Engineer: The target is a Sel1 repeat family protein from Acinetobacter.

Target sequence: MWITKSAHNDNRVASYDLGVIYHEGKIIQKDLDRAIYWYKYSANLGYSPAQLHLVNLYQLGYGTTTPENKALAQDMYQEKIDSKSVQAFMFMAESYHYGRNDFPLDLQLARQWYQNAANLGLREAKERLKNLK

Starting antibody Fv: VH: EVQLLESGGGLVQPGGSLRLSCAASGFTIRVDDMSWVRQAPGKGLELVSDIGVKFISYATYYSDSVKDRFTISRDDSKNTLYLQMNSLRAEDTAVYYCTVDPLFILGYWGQGTLVTVSS VL: DIQLTQSPSSLSASVGDRVTITCRASQSLNKNGINRLHWYQQKPGKAPKLLIYRASRLQSGVPSRFSGSGSGTDFTLTISSLQPEDFATYYCQHYYSSPFTFGGGTKVEIK

Structure prediction before any mutation:
Amino acid sequence: MWITKSAHNDNRVASYDLGVIYHEGKIIQKDLDRAIYWYKYSANLGYSPAQLHLVNLYQLGYGTTTPENKALAQDMYQEKIDSKSVQAFMFMAESYHYGRNDFPLDLQLARQWYQNAANLGLREAKERLKNLK
Amino acid sequence: EVQLLESGGGLVQPGGSLRLSCAASGFTIRVDDMSWVRQAPGKGLELVSDIGVKFISYATYYSDSVKDRFTISRDDSKNTLYLQMNSLRAEDTAVYYCTVDPLFILGYWGQGTLVTVSS
Amino acid sequence: DIQLTQSPSSLSASVGDRVTITCRASQSLNKNGINRLHWYQQKPGKAPKLLIYRASRLQSGVPSRFSGSGSGTDFTLTISSLQPEDFATYYCQHYYSSPFTFGGGTKVEIK
Repeated sequence: MWITKSAHNDNRVASYDLGVIYHEGKIIQKDLDRAIYWYKYSANLGYSPAQLHLVNLYQLGYGTTTPENKALAQDMYQEKIDSKSVQAFMFMAESYHYGRNDFPLDLQLARQWYQNAANLGLREAKERLKNLK
Repeated sequence: EVQLLESGGGLVQPGGSLRLSCAASGFTIRVDDMSWVRQAPGKGLELVSDIGVKFISYATYYSDSVKDRFTISRDDSKNTLYLQMNSLRAEDTAVYYCTVDPLFILGYWGQGTLVTVSS
Repeated sequence: DIQLTQSPSSLSASVGDRVTITCRASQSLNKNGINRLHWYQQKPGKAPKLLIYRASRLQSGVPSRFSGSGSGTDFTLTISSLQPEDFATYYCQHYYSSPFTFGGGTKVEIK
């Protein structure tokens, strides 16, 4: 309720949180159309986690799948990886680690992405790697 | 294969009506904003109308040049965008393009349909 | 509504030339560090094709001789070495807010 009002005031974090709420379906029934709406809103405000969710959903074939628009979304994602965004590396690692947000559970990929973040000096990623074995 | 295919253009007299369709295949339009953009012969590109998604009650925009004469609509179950054009004028003569707007960038366009309004 | 002014409206150039096209917006197109200005190429009888998005990012499949620069209100599309297939009309477009608008176009012709 207040989150929706805050999101419409161009709050990129609040709009992302609404996307997650509709994506997970724990509090409100899962609704991927609404999740995508809020992720687009948040991503347009420059919030990397929202853009990463959009790329994953497009790769799964949900939402637009035109080659041009899919390539556009993928290029926006690749920019974050190329700029060595620790946030993007940890998002990928945790998604594969826990099988979240329609990602498959894949501990080998999770390890690779945690290693990428750890190579940038992130202490949390180093701790996650120890616990993965 | 992915396609946006416009249809319904043609020759019509001033004051007449036409209905344009844009059928999407190979992808779904349900979660994307959709737009009609037109180009008069030898002229530039002009936004005619756009329409949002179901969650925002298909909120619409019309340029002043077409307001009250044109109606945009969409049928997500048929994966199709429409433009009802009434009270057509000579200045409405143009190629009409359908475009998909998933990220506030017009990354994919149909090939267009020609509307000619002439006596 | 945000106005976009392109210059020049047309130009003549030879294969191999460096071509520069400008687009000026009536207000800043930067929101949260993102410049919401895009460039399209249109060949006769064809739909526009996205070249550059967010001022400087090259769309997949677009040759690297195309580049975009600028921020805020002043933007430039550059073709570093013009090729025969680059003779076309180029449009800038903002999507800072609804409604989006296009510049008037720049026609690039063979000298």

Analyst: Nothing here is measured in a lab; every structure and every verdict on an edit is a computed prediction.

Engineer: Numbering each chain sequentially, how do heavy-chain F27L with light-chain Y53L and S60E alter the interaction?

Analyst: It is predicted to be greatly diminished. Heavy-chain F27 rests on target T65 and T66. Light-chain Y53 lies against target L72, D75 and M76 and hydrogen-bonds to D75, which leucine cannot do. The variant has no reliable pose, so its new contacts are unknown.

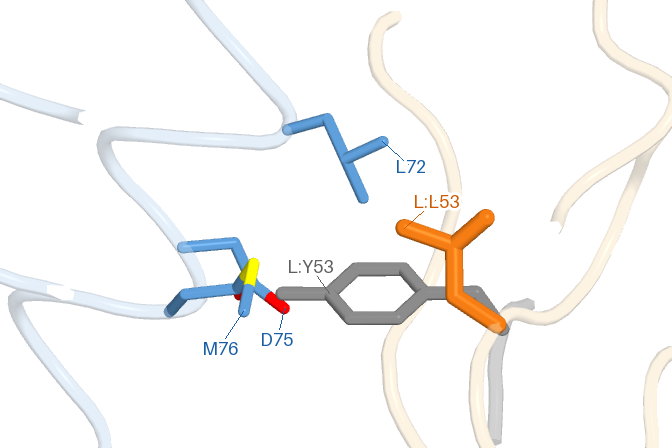
Light-chain Y53L near target L72, D75 and M76, with the old side chain gray, the new one orange and target residues blue. The close-ups each come from a single predicted structure, whose polar contacts are dashed; the discussion ignores those that don't recur across predictions.

Engineer: With heavy-chain R30S, would the complex be more or less stable?

Analyst: Less stable, as modelled. The arginine forms a salt bridge with target D33. Serine is short and uncharged, so losing that pairing is the likely cause, though the variant's placement is uncertain.

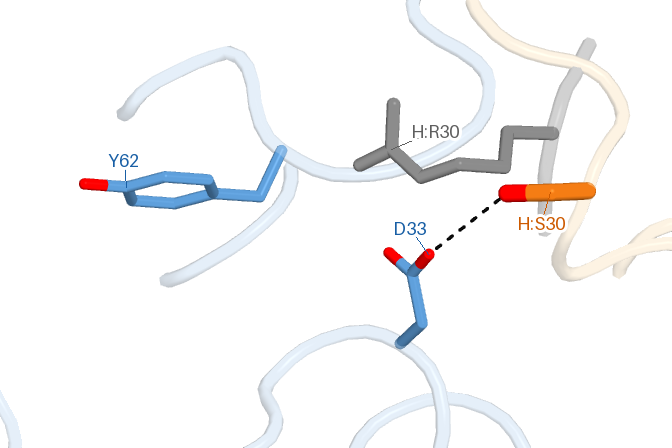
Heavy-chain R30S near target D33 and Y62.

Engineer: Any binding benefit from heavy-chain I56V with light-chain R36N and L58P?

Analyst: None; they are a large predicted liability. Heavy-chain I56 touches target Y37, and light-chain R36 hydrogen-bonds to both the backbone and side chain of target N44. Asparagine may fall short, but without a trustworthy pose I can't separate the edits.

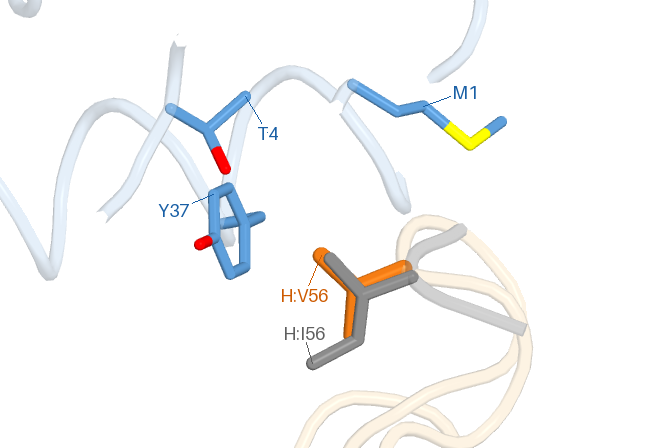
Heavy-chain I56V near target M1, T4 and Y37.

Engineer: What do heavy-chain F27S, V31L, F104L and Y108H do to the interaction?

Analyst: They sharply diminish it in the prediction, leaving no dependable pose. Heavy-chain V31 sits against target D33, I36 and G63, while the aromatic rings cover target T65, T66, N44 and E68. Shrinking those rings together may sacrifice too much packing.

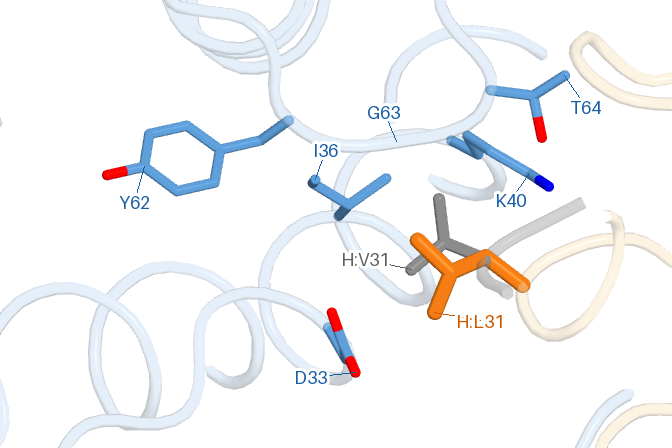
Heavy-chain V31L near target D33, I36, K40 and G63.

Engineer: Would heavy-chain F27Y, R30A and F55I make the complex more or less stable?

Analyst: The expectation is less stable. Alanine cannot bridge to target D33, and isoleucine lacks the flat ring that heavy-chain F55 lays against target R34, Y37 and W38. Either could matter; the new arrangement is unresolved.

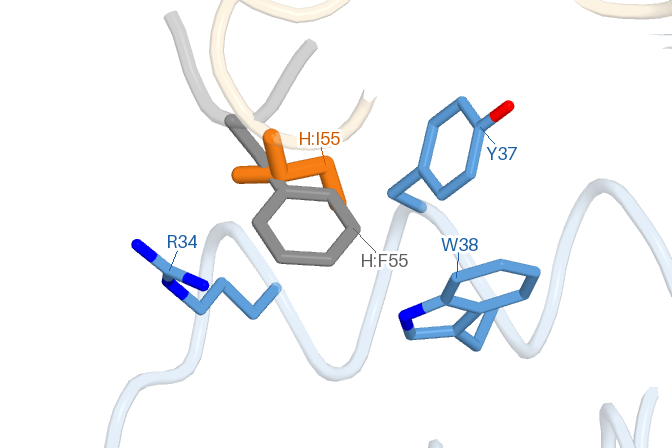
Heavy-chain F55I near target R34, Y37 and W38.

Engineer: Is anything gained from heavy-chain P102D with light-chain Y53I and R57N?

Analyst: No, a large loss is predicted, with no clear pose. Heavy-chain P102 touches target N69, and its backbone bonds to target K40. The light-chain edits remove a hydrogen-bond donor for target D75 and the charge pairing with target D75 and E79, plausibly leaving that acidic patch poorly matched.

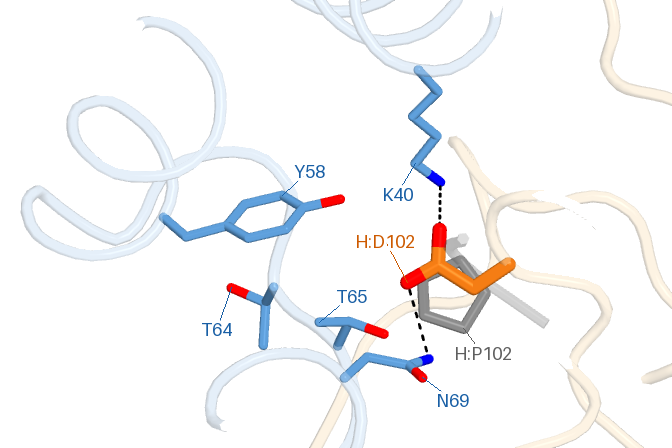
Heavy-chain P102D near target K40, T65 and N69.

Engineer: How does the interaction change with heavy-chain R30S, L103N and I105S plus light-chain N32K?

Analyst: Modelled binding is much weaker, and the pose is unreliable. Heavy-chain L103 packs against target L72, A73 and M76, and heavy-chain I105 also meets L72. Polar replacements probably suit that greasy patch badly, and the charge facing target D33 goes too.

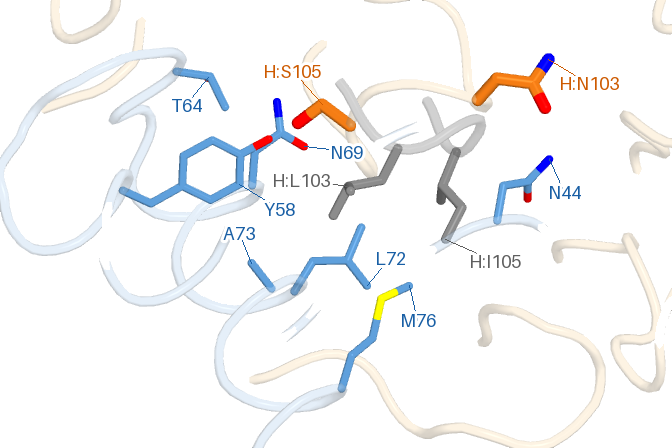
Heavy-chain L103N and I105S overlaid on the earlier pose, near target L72, A73 and M76.

Engineer: And heavy-chain L103N alone: more or less stable?

Analyst: Far less stable, by prediction, so this edit suffices for a large loss. Asparagine is roughly leucine's size, but its amide needs hydrogen-bond partners. No convincing pose emerges, yet the result suggests this patch needs a hydrophobic side chain.

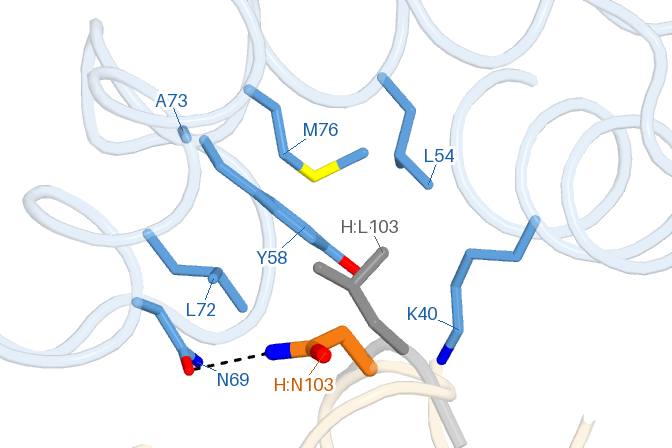
Heavy-chain L103N near target L72, A73 and M76.

Engineer: Any binding benefit from light-chain K31W?

Analyst: None; it's a predicted liability. The lysine only grazes target L45, and the variant can't be placed with confidence, so the contacts don't explain the loss.

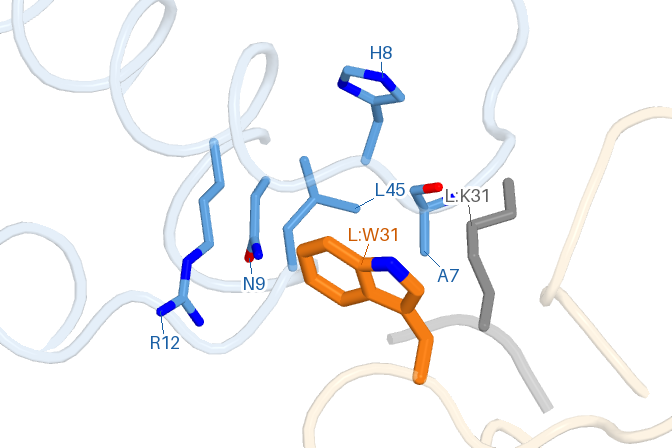
Light-chain K31W near target H8, N9, R12 and L45.

Engineer: How do heavy-chain I56R with light-chain N32E and Y53H alter the interaction?

Analyst: It is predicted to be enhanced, and this becomes the working design. Heavy-chain R56 still meets target Y37, while light-chain E32 only brushes target D10 and L45. Light-chain H53 loses target M76 but keeps L72 and the hydrogen bond to D75. Beside it, light-chain R54 gains salt bridges with target D75 and E79. That charge matching may help, though no edit is isolated.

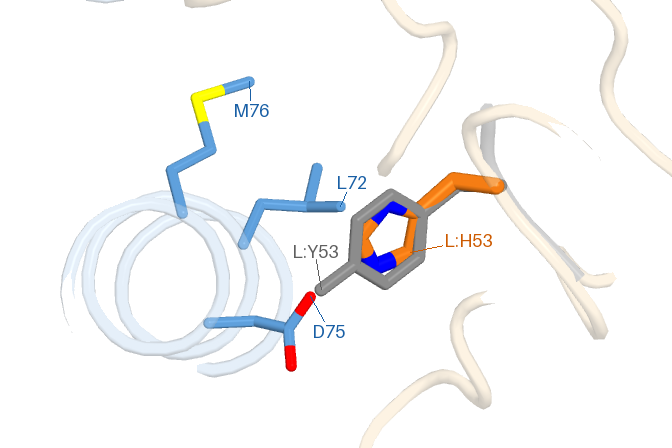
Light-chain Y53H near target L72, D75 and M76.

Engineer: Would heavy-chain V53P and L103N with light-chain R36F and H53Y leave the complex more or less stable?

Analyst: Much less stable in the prediction, with no credible pose. Heavy-chain L103N is already costly alone, and phenylalanine cannot make light-chain R36's hydrogen bonds to target N44. The other edits can't be judged separately.

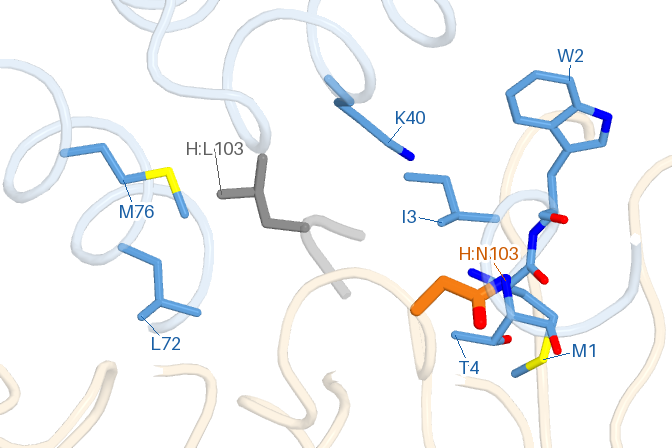
Heavy-chain L103N overlaid on the earlier pose, near target K40, L72 and M76.

Engineer: Does heavy-chain Y108R bring any binding benefit?

Analyst: Yes, a predicted benefit, and it joins the working design. Tyrosine lies against target T66 and E68; arginine instead forms a salt bridge with E68. As this is the round's only edit, pairing that acid is the likely explanation.

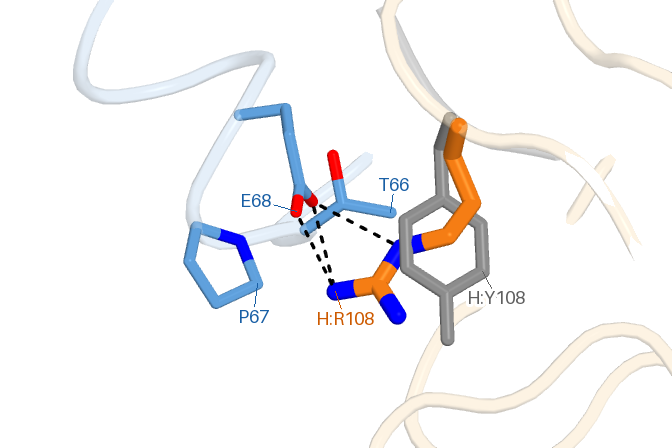
Heavy-chain Y108R near target T66, P67 and E68.

Engineer: What happens to the interaction with heavy-chain R30Y plus light-chain I34T and R57Y?

Analyst: It is greatly diminished, as modelled. The tyrosines hydrogen-bond to target D33 and E79, but the arginines' salt bridges to target D33 and D75 disappear. Light-chain T34 makes no lasting contact, and heavy-chain L103 slips off target A73 and M76. Neutral hydrogen bonds seem a poor substitute for charge here.

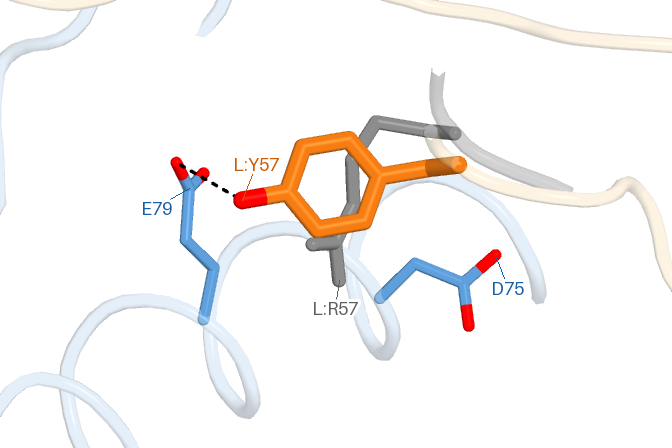
Light-chain R57Y near target D75 and E79.

Engineer: With heavy-chain V31I, P102G and F104W plus light-chain I34L, is the complex more or less stable?

Analyst: More stable, by prediction, and all carry forward into the working design. Heavy-chain I31 trades target D33 for I36 and G63. Heavy-chain G102 gives up target N69 but restores a backbone bond to K40. Heavy-chain W104 adds target K40 to the phenylalanine's Y41 and N44, and light-chain L34 settles onto target L45. Closer packing may explain it, but the credit is shared.

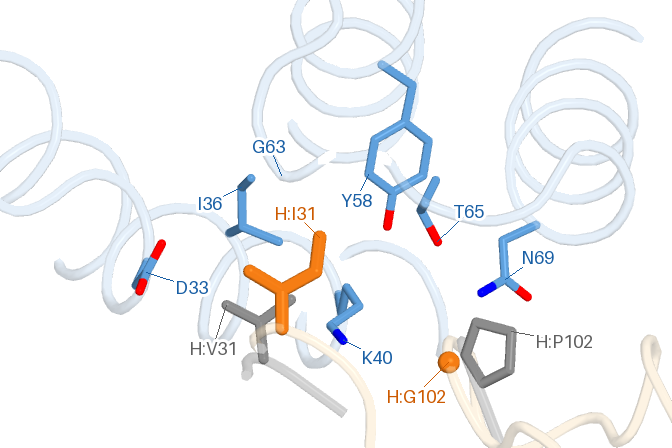
Heavy-chain V31I and P102G near target I36, K40, G63 and N69.

Engineer: Any benefit from heavy-chain T28D, F55W and R108Y with light-chain R54K?

Analyst: None; they are a large predicted liability, and the pose shifts. Heavy-chain W55 adds target D33, but heavy-chain D28 loses the hydrogen bonds to the backbone of target G63 and T64. Heavy-chain Y108 forfeits the bridge to target E68, and light-chain K54 loses those to target D75 and E79 despite staying positive. These losses probably outweigh the larger ring.

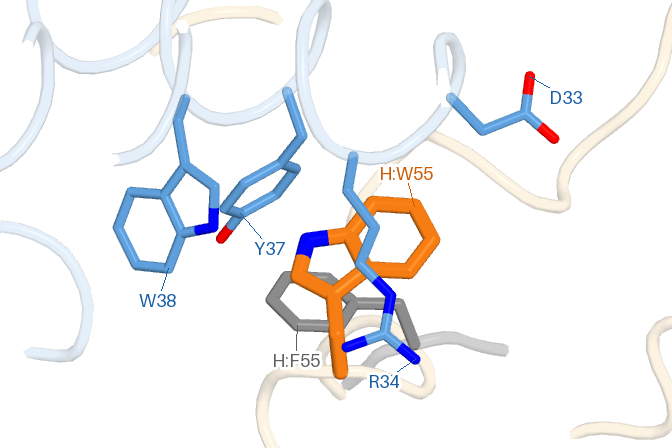
Heavy-chain F55W near target D33, R34, Y37 and W38.

Engineer: How do heavy-chain R30S and W104F with light-chain E32N affect the interaction?

Analyst: The prediction is that it's diminished. Light-chain N32 gains a hydrogen bond to the backbone of target L45, but heavy-chain F104 loses target K40, and heavy-chain S30 hardly reaches target D33. That fits the earlier cost of heavy-chain R30S alone.

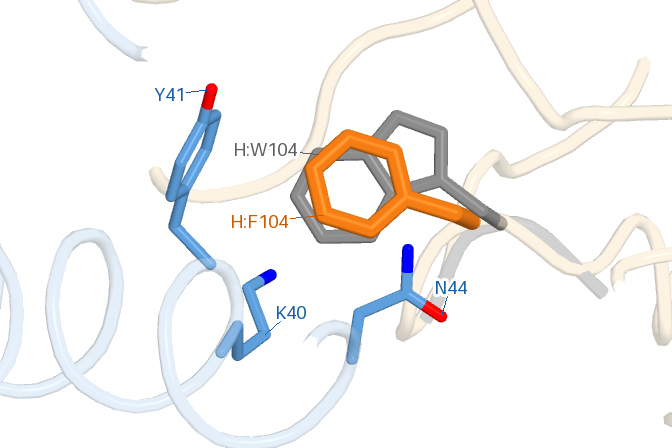
Heavy-chain W104F near target K40, Y41 and N44.

Engineer: Which design is best overall?

Analyst: The working design with heavy-chain V31I, I56R, P102G, F104W and Y108R and light-chain N32E, I34L and Y53H. It is predicted to bind far better than the start, with a confidently modelled interface.

Final sequence: VH: EVQLLESGGGLVQPGGSLRLSCAASGFTIRIDDMSWVRQAPGKGLELVSDIGVKFRSYATYYSDSVKDRFTISRDDSKNTLYLQMNSLRAEDTAVYYCTVDGLWILGRWGQGTLVTVSS VL: DIQLTQSPSSLSASVGDRVTITCRASQSLNKEGLNRLHWYQQKPGKAPKLLIHRASRLQSGVPSRFSGSGSGTDFTLTISSLQPEDFATYYCQHYYSSPFTFGGGTKVEIK

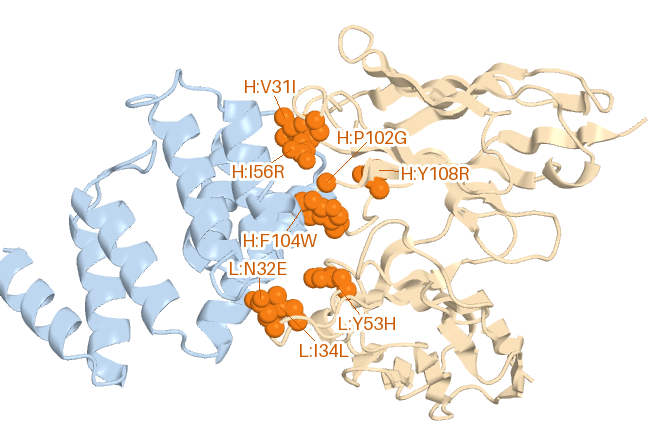
The final complex, with the target pale blue, the binder pale orange and side chains that differ from the start as orange spheres.

Engineer: What does this target want from a binder?

Analyst: The predictions favor arginines facing its acids: heavy-chain R30 at target D33, heavy-chain R108 at target E68, and light-chain R54 and R57 at target D75 and E79. They also favor hydrophobic heavy-chain L103 against target L72, A73 and M76. Single edits support heavy-chain 30, 103 and 108; the rest is inferred from combinations.

Those combinations favor aromatic rings at heavy-chain 27, 55 and 104, isoleucine at heavy-chain 31, backbone bonds to target K40, and hydrogen-bond donors at light-chain 36 and 53 for target N44 and D75. They argue against neutralizing those arginines, putting polar side chains on the hydrophobic patch, or placing tryptophan at light-chain 31.